Researcher: The target is bacterial shikimate kinase: MTSSLFLIGPMGAGKTAVGRRLGKELGLQFYDTDLEIQEQTGVDIGFIFEKEGEVGFRQREAVAIERLTQLPSIVLATGGGAVLDPQNRHRLSQRGRVVYLRASITQQLRRTKLIANRPLLDGDSPEKTLAEIALQREPIYEEMADLTINTNGRKVPAVAAEIVSWVKGDR

The starting design is a 69-residue minibinder: QPPPPSAAFSDQADFALVFMKFRGSGNREGVRELLPLLDAILRDSDDDDEDDPARKAFARFFRTLRRLQ

The two are predicted to dock like this:
Amino acid sequence: MTSSLFLIGPMGAGKTAVGRRLGKELGLQFYDTDLEIQEQTGVDIGFIFEKEGEVGFRQREAVAIERLTQLPSIVLATGGGAVLDPQNRHRLSQRGRVVYLRASITQQLRRTKLIANRPLLDGDSPEKTLAEIALQREPIYEEMADLTINTNGRKVPAVAAEIVSWVKGDR
Amino acid sequence: QPPPPSAAFSDQADFALVFMKFRGSGNREGVRELLPLLDAILRDSDDDDEDDPARKAFARFFRTLRRLQ
């Protein structure tokens, strides 16, 4: 039986798309923690944040990760902030193999026409806030990773193929 | 026919976190700029097609956030 694969990394790294592709390529069921939370609650993630705040969302996220990581031989895409909870880190590291999908937010923004003409890194810009979140989390992703893959400028099938090759090489 | 995949769901919590931070601070300019910025972050740099299921799912999520303003 193939060990479970847990995808971690920042928003925009392609965790859901890569994870879905991996599930198909490896014959494993694919899950996504934010989708699981939405299905269990019946409401969008944004509504959960509005009604219960980040604290309420993180509690639901921890419940989802506990349940999903107990399933055998899955691919799981996790939210970018899931690793902030030490229990989530422990369960992901103990119950499967962790793949860090690395992405540079600055590189992604530079490639879009909407951002190239704007100095969006001033002061309290959304762009700077996203970069600060990424900086806070990057040491955690690096420490947890059994495999780190850079995703910038790469298509989903190519990223998935590299992960599949790694999975098969470590058997 | 299987339902469309929800390819971008793993990113929605981070978007919601940033959105609520700017809304809570009263930074209305930041809120207005956030949605195009987050959409740009989700685009694959090599994918010019706008029919990516992940982008479509995320656009629907963004519309939900805008209604919550």

How does it sit?

Modeller: Every structure and binding effect here is computed, not measured. In the binder's opening loop, Asp11 forms a salt bridge with target Lys15. Helix 1 lies against target Met11, Phe49 and Phe57, and its Asp14 pairs with target Arg137. Helix 2 reaches target Pro126, and helix 3 meets target Asp44, Ile45 and Gly46.

Researcher: That design begins as the incumbent, our best so far. What happens to binding with the binder swap Phe61 to Trp?

Modeller: Phe61, in helix 3, rests on target Ile45 and Gly46. Binding likely stays put, and the incumbent stays. The pose shifts, with Trp against target Asp44 and Gly46, so the larger ring seems merely to trade contacts.

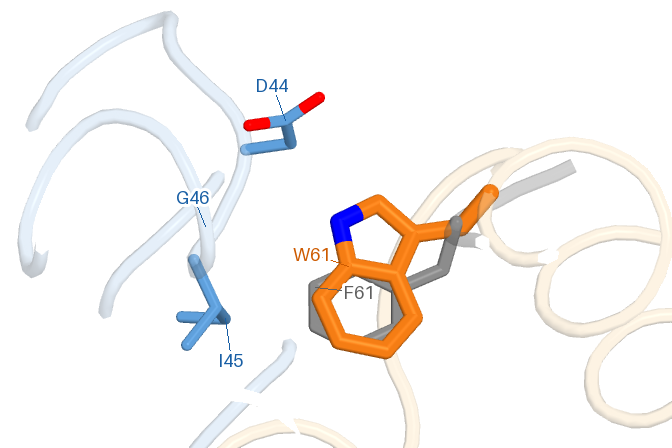
Phe61 to Trp beside target Asp44, Ile45 and Gly46, with the old side chain gray, the new one orange and target residues blue. The close-ups each come from a single predicted structure, whose polar contacts are dashed; the text goes by what most predictions agree on, which may be fewer bonds.

Researcher: Characterise the effect of Ala16 to Asn.

Modeller: Ala16, in helix 1, touches target Phe49. The prediction is unfavourable: binding suffers, and the swap is dropped. No reliable pose emerges, but a larger, polar side chain plausibly fits poorly against that aromatic ring.

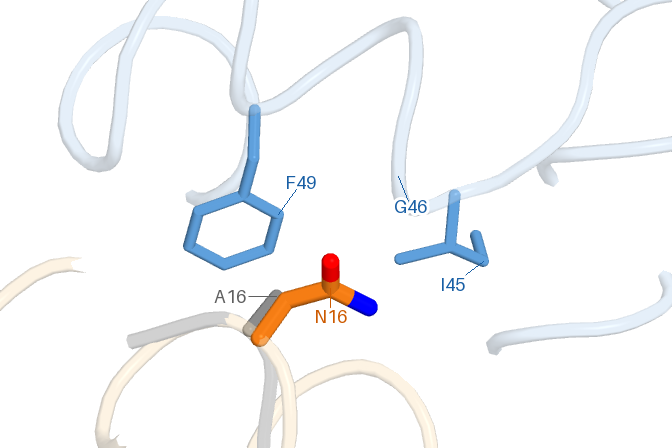
Ala16 to Asn near target Ile45, Gly46 and Phe49.

Researcher: My colleague thinks combining Ala8 to Leu, Phe22 to Asp, Arg23 to His and Leu37 to Lys weakens binding. Is that true?

Modeller: Ala8 has no steady partner. Phe22 covers target Asp124 to Pro126 and Thr129, Arg23 pairs with target Glu50, and Leu37 meets target Leu109, Ile115 and Glu127. Yes, predicted binding is weaker, so the incumbent stands. The variant cannot be placed confidently. Putting charges at packed positions or losing the salt bridge could hurt, but no swap can be singled out.

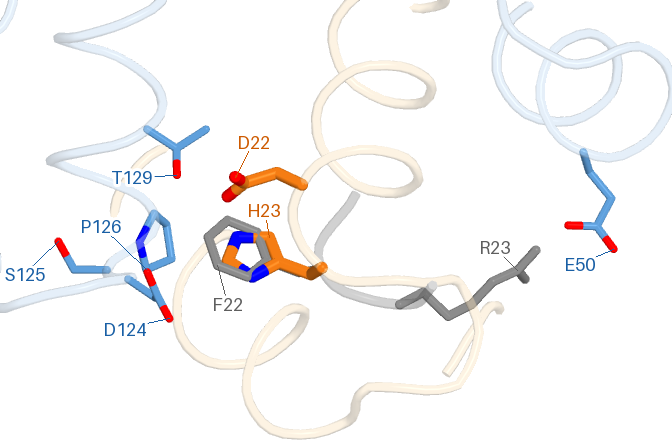
Phe22 to Asp and Arg23 to His, laid onto the earlier pose, near target Glu50, Asp124, Pro126 and Thr129.

Researcher: Would Ala40 to His make it bind any differently?

Modeller: Ala40, in helix 2, makes no lasting target contact. Essentially no difference is predicted, so Ala stays. His reaches target Thr112 and Leu114, while binder Phe22 loses target Asp124. Extra contact at one position need not improve the whole.

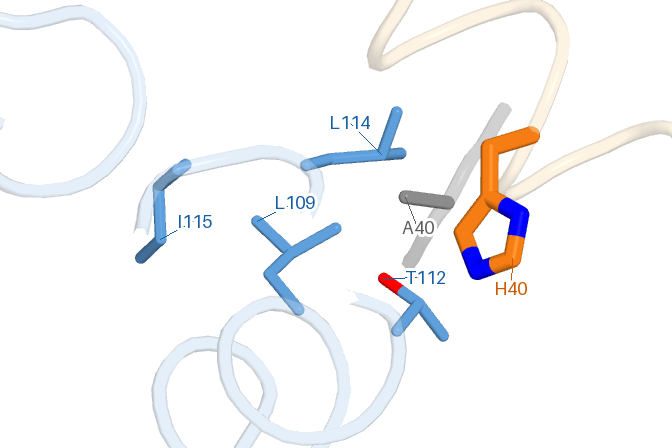
Ala40 to His near target Thr112 and Leu114.

Researcher: What happens to binding with Phe61 to Lys?

Modeller: This removes the ring lying on target Ile45 and Gly46. Binding likely holds level, and the swap is set aside. Lys finds no stable partner, but the pose shifts and binder Pro2 and Pro3 meet target Phe47, perhaps compensating. The ring appears dispensable.

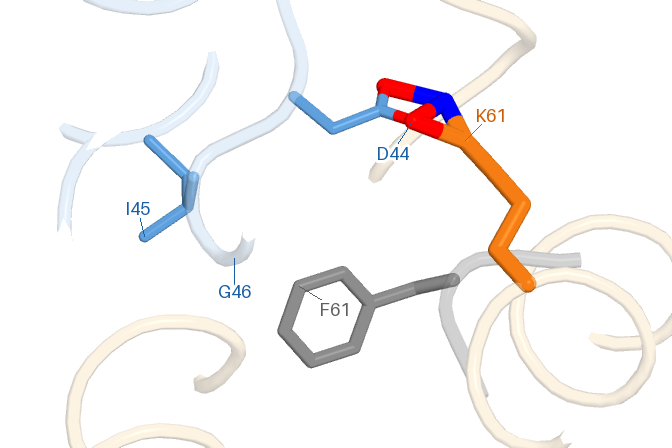
Phe61 to Lys beside target Asp44, Ile45 and Gly46.

Researcher: How would you characterise binder Asp44 to Glu?

Modeller: This helix 2 residue has no consistent target contact. The predicted effect is neutral, so Asp remains. Glu finds no partner either, suggesting that a longer reach with the same charge adds little.

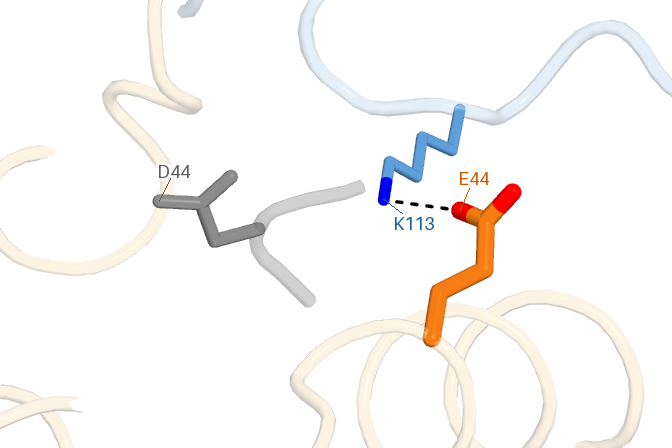
Binder Asp44 to Glu near target Lys113, with the old binder laid onto the new pose.

Researcher: My colleague expects Phe22 to Leu to bind more poorly. Your opinion?

Modeller: Phe22, in helix 1, lies across target Asp124, Ser125, Pro126 and Thr129. No, the variant is predicted to bind more strongly and becomes the incumbent. Leu keeps only Pro126, but binder Phe15 gains target Thr112, binder Leu17 gains target Ile133, and binder Asp44 pairs with target Lys113. A smaller hydrophobic side chain may let the helices settle better.

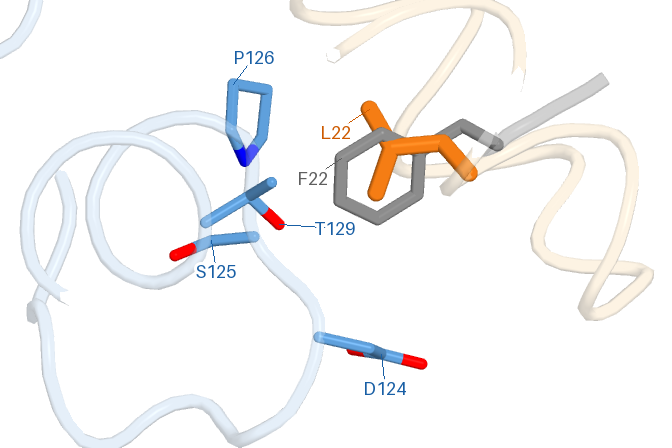
Phe22 to Leu beside target Asp124, Ser125, Pro126 and Thr129.

Researcher: Would Ala7 to Asp change binding?

Modeller: Ala7, in the opening loop, just grazes target Gly14 and Ala17. Yes, modelled binding strengthens, and Asp is carried forward. It hydrogen-bonds to the backbone of target Gly14, Thr16 and Ala17. This is the kinase's phosphate-binding motif, where backbone NH groups welcome negative charge, so the carboxylate may imitate a phosphate.

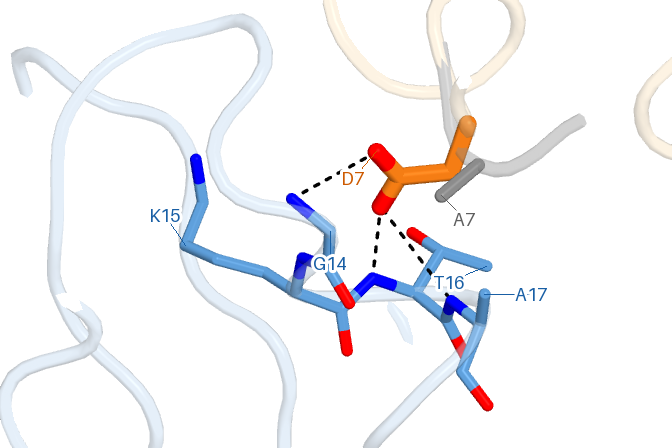
Ala7 to Asp beside target Gly14, Lys15, Thr16 and Ala17.

Researcher: What does Ser6 to Glu do to binding?

Modeller: Ser6, in the same loop, has no regular partner. Binding likely stays where it is, and so does the incumbent. Glu only brushes target Thr16, Ala17 and Arg20, probably too loosely for its charge to help.

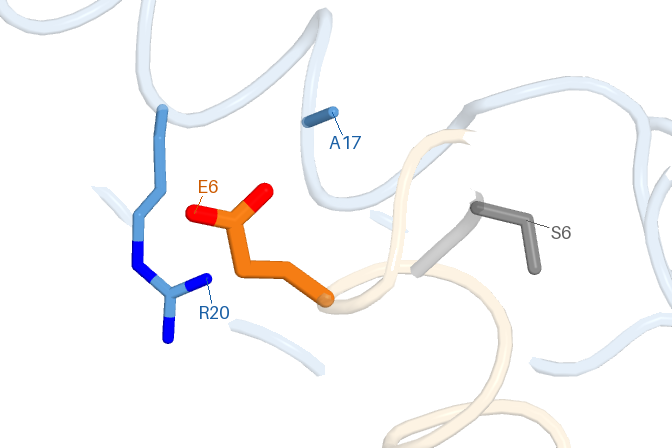
Ser6 to Glu near target Ala17 and Arg20, with the old binder laid onto the new pose.

Researcher: Characterise the trial combining Leu17 to Asn, Lys21 to Tyr, Arg60 to Val and Phe61 to Lys.

Modeller: Leu17 and Lys21 share target Ile133, and Lys21 also meets target Thr129. Arg60 skims target Asp44, while Phe61 covers target Ile45 and Gly46. The prediction is strongly unfavourable: binding suffers greatly, and the set is discarded. There is no dependable pose. Lys61 alone was tolerated earlier, so I suspect disrupted helix 1 packing, though this trial cannot isolate it.

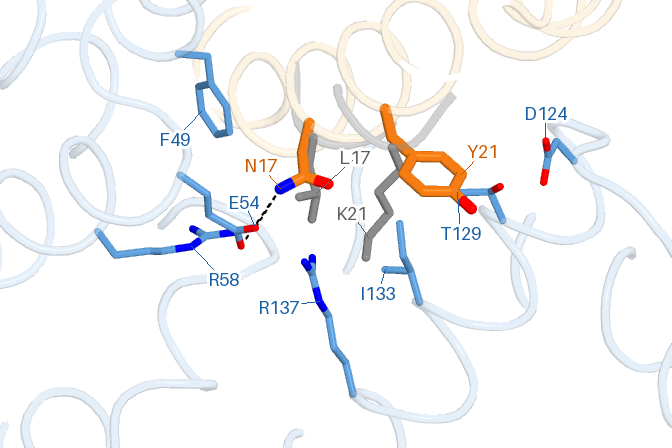
Leu17 to Asn and Lys21 to Tyr near target Phe49, Glu54, Thr129 and Ile133.

Researcher: Does Met20 to Phe weaken binding, as my colleague thinks?

Modeller: Met20, in helix 1, leans on target Phe49. No, computed binding is stronger, and Phe joins the incumbent. Its partner is unchanged, so the contacts alone do not explain the gain. A rigid ring may fit Phe49 better than a flexible chain does.

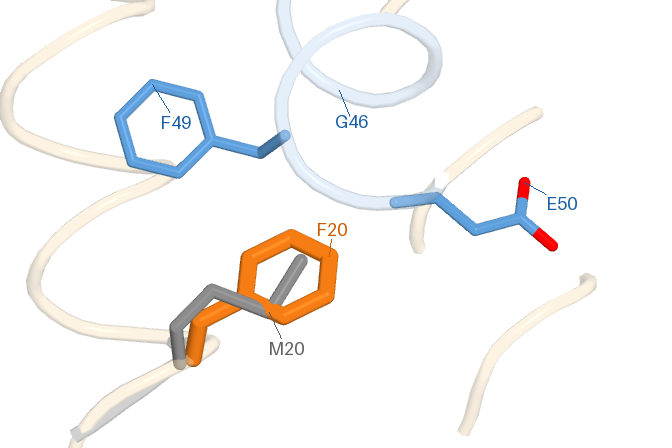
Met20 to Phe beside target Gly46, Phe49 and Glu50.

Researcher: Would Leu68 to Arg bind differently from the incumbent?

Modeller: Leu68, in helix 3, sits against target Glu50. Yes, it is predicted to bind far more weakly, so Leu stays. Arg forms a salt bridge with target Asp44, but the pose shifts: binder Asp7 loses its hydrogen bond to target Ala17, and binder Ala13 leaves target Ile45. The new pair may come at the expense of the overall fit.

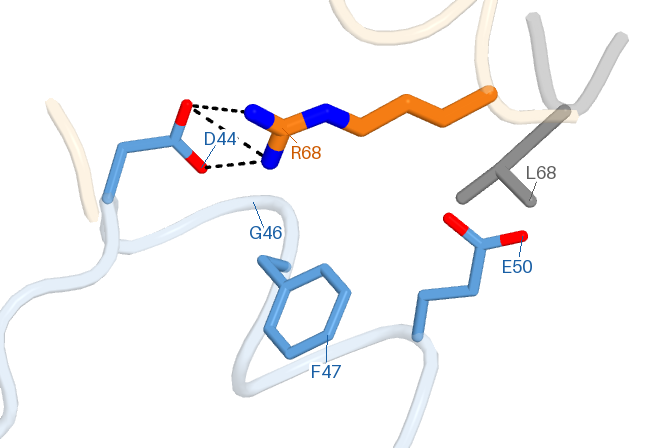
Leu68 to Arg near target Asp44, Phe47 and Glu50.

Researcher: What happens with Ile41 to Asp?

Modeller: Ile41, in helix 2, contacts target Lys113. Binding likely drops sharply, and Ile is retained. Asp adds a salt bridge to that lysine, yet the same binder Asp7 and Ala13 contacts disappear. Perhaps the charge pair cannot repay the cost of stripping water from a carboxylate here.

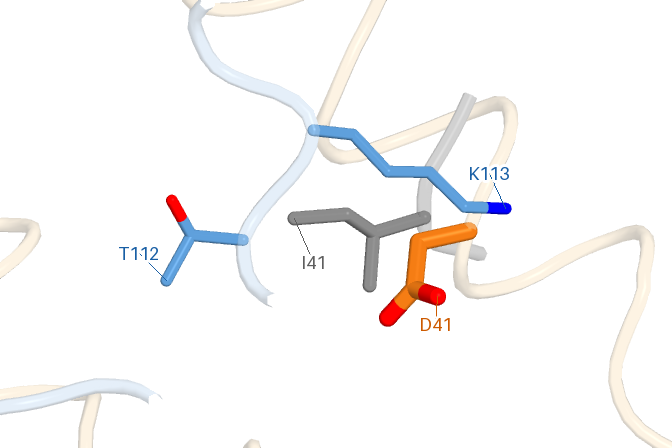
Ile41 to Asp beside target Thr112 and Lys113.

Researcher: Describe the effect of Pro5 to Ala.

Modeller: Pro5, in the opening loop, has no firm target contact. The effect is neutral: predicted binding is unaltered, and Pro stays. Ala makes no steady contact either, suggesting that proline's rigidity matters little here.

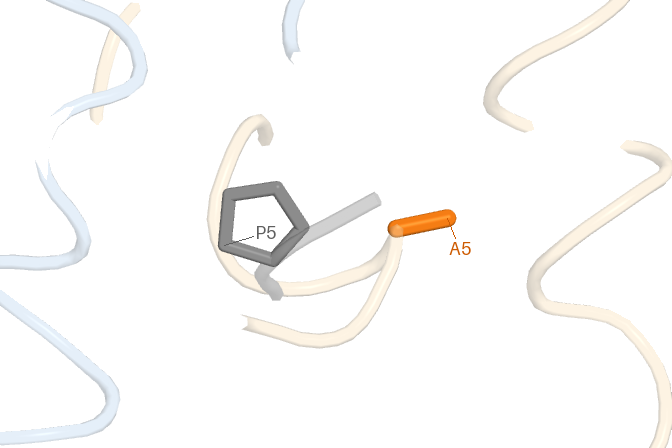
Pro5 to Ala, with the old binder laid onto the new pose and no target residue close enough to draw.

Researcher: My colleague expects poorer binding from Ala8 to Tyr, Ser10 to Gly, Ala13 to Ser and Phe61 to Thr together. Do you agree?

Modeller: Ala8 lacks a partner, and Ser10 hydrogen-bonds to target Thr16. Ala13 bonds through its backbone to target Asp34 and touches target Ile45 and Phe57. Phe61 spans target Asp44 to Gly46. No, binding is predicted to improve, making this the incumbent.

Tyr8 lies against target Gly12, Gln108 and Arg111 and hydrogen-bonds to the backbone of target Gln107. Ser13 adds a hydrogen bond to target Asp34, and Thr61 bonds to the backbone of target Ile45. Gly10 makes only faint contact, and binder Asp7 loses its bonds to target Gly14 and Thr16. The new hydroxyls may outweigh those losses, but credit belongs to the set.

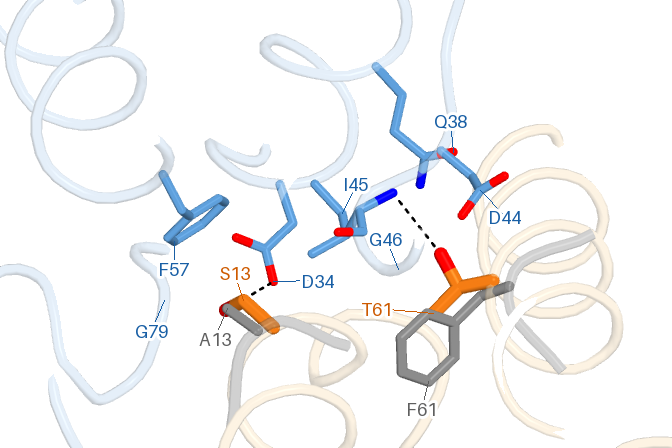
Ala13 to Ser and Phe61 to Thr near target Asp34, Gln38, Ile45 and Phe57.

Researcher: Would Phe9 to Leu, Leu37 to Glu and Ala54 to Tyr together alter binding?

Modeller: Phe9 now has no steady contact, Leu37 rests on target Arg111 and Thr112, and Ala54, in helix 3, scarcely reaches target Arg20 and Leu35. Yes, stronger binding is expected, and all three are kept. Leu9 remains unengaged and Glu37 only skims the target, while Tyr54 spreads over target Thr16, Arg20, Phe30, Asp32 and Leu35. Filling that space is a plausible reason, though it is not tested alone.

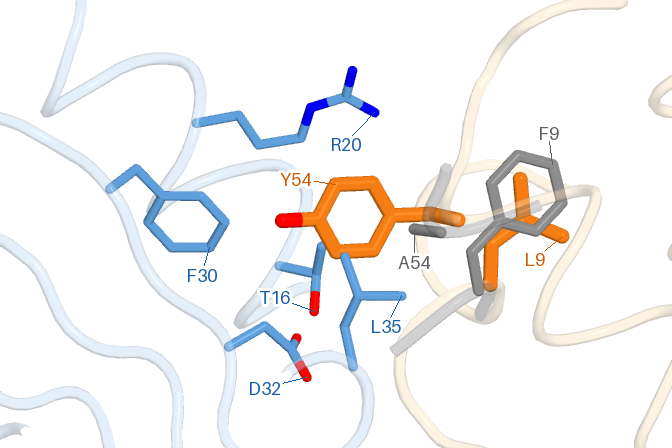
Ala54 to Tyr and Phe9 to Leu near target Thr16, Arg20, Phe30, Asp32 and Leu35.

Researcher: Which design is best overall?

Modeller: This incumbent, predicted to bind far better than the start, with a confidently modelled interface: QPPPPSDYLGDQSDFALVFFKLRGSGNREGVRELLPELDAILRDSDDDDEDDPYRKAFARTFRTLRRLQ

It carries Asp7, Tyr8, Leu9, Gly10, Ser13, Phe20, Leu22, Glu37, Tyr54 and Thr61.

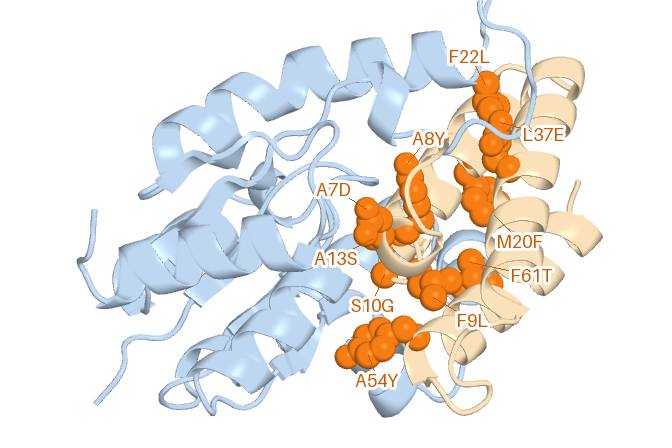
The final complex, with the target pale blue, the binder pale orange and side chains that differ from the start as orange spheres.

Researcher: What does this target want from a binder?

Modeller: The predictions favour a hydrophobic face on helix 1: small Ala16, Leu17 and aromatic Phe20 around target Phe49, with Leu22 on target Pro126. Binder Asp11 and Asp14 pair with target Lys15 and Arg137 in both the starting and final designs, although neither is varied. An acid at binder position 7, beside the phosphate-binding motif, is also favoured.

Grouped swaps lend less direct support to tyrosines at binder positions 8 and 54, and to small hydroxyl side chains at 13 and 61, facing target Asp34 and the Ile45 backbone.

The predictions argue against Asn at binder position 16, and strongly against Asp at 41 or Arg at 68. At those last two, they favour keeping the hydrophobic side chain even when a salt bridge is on offer.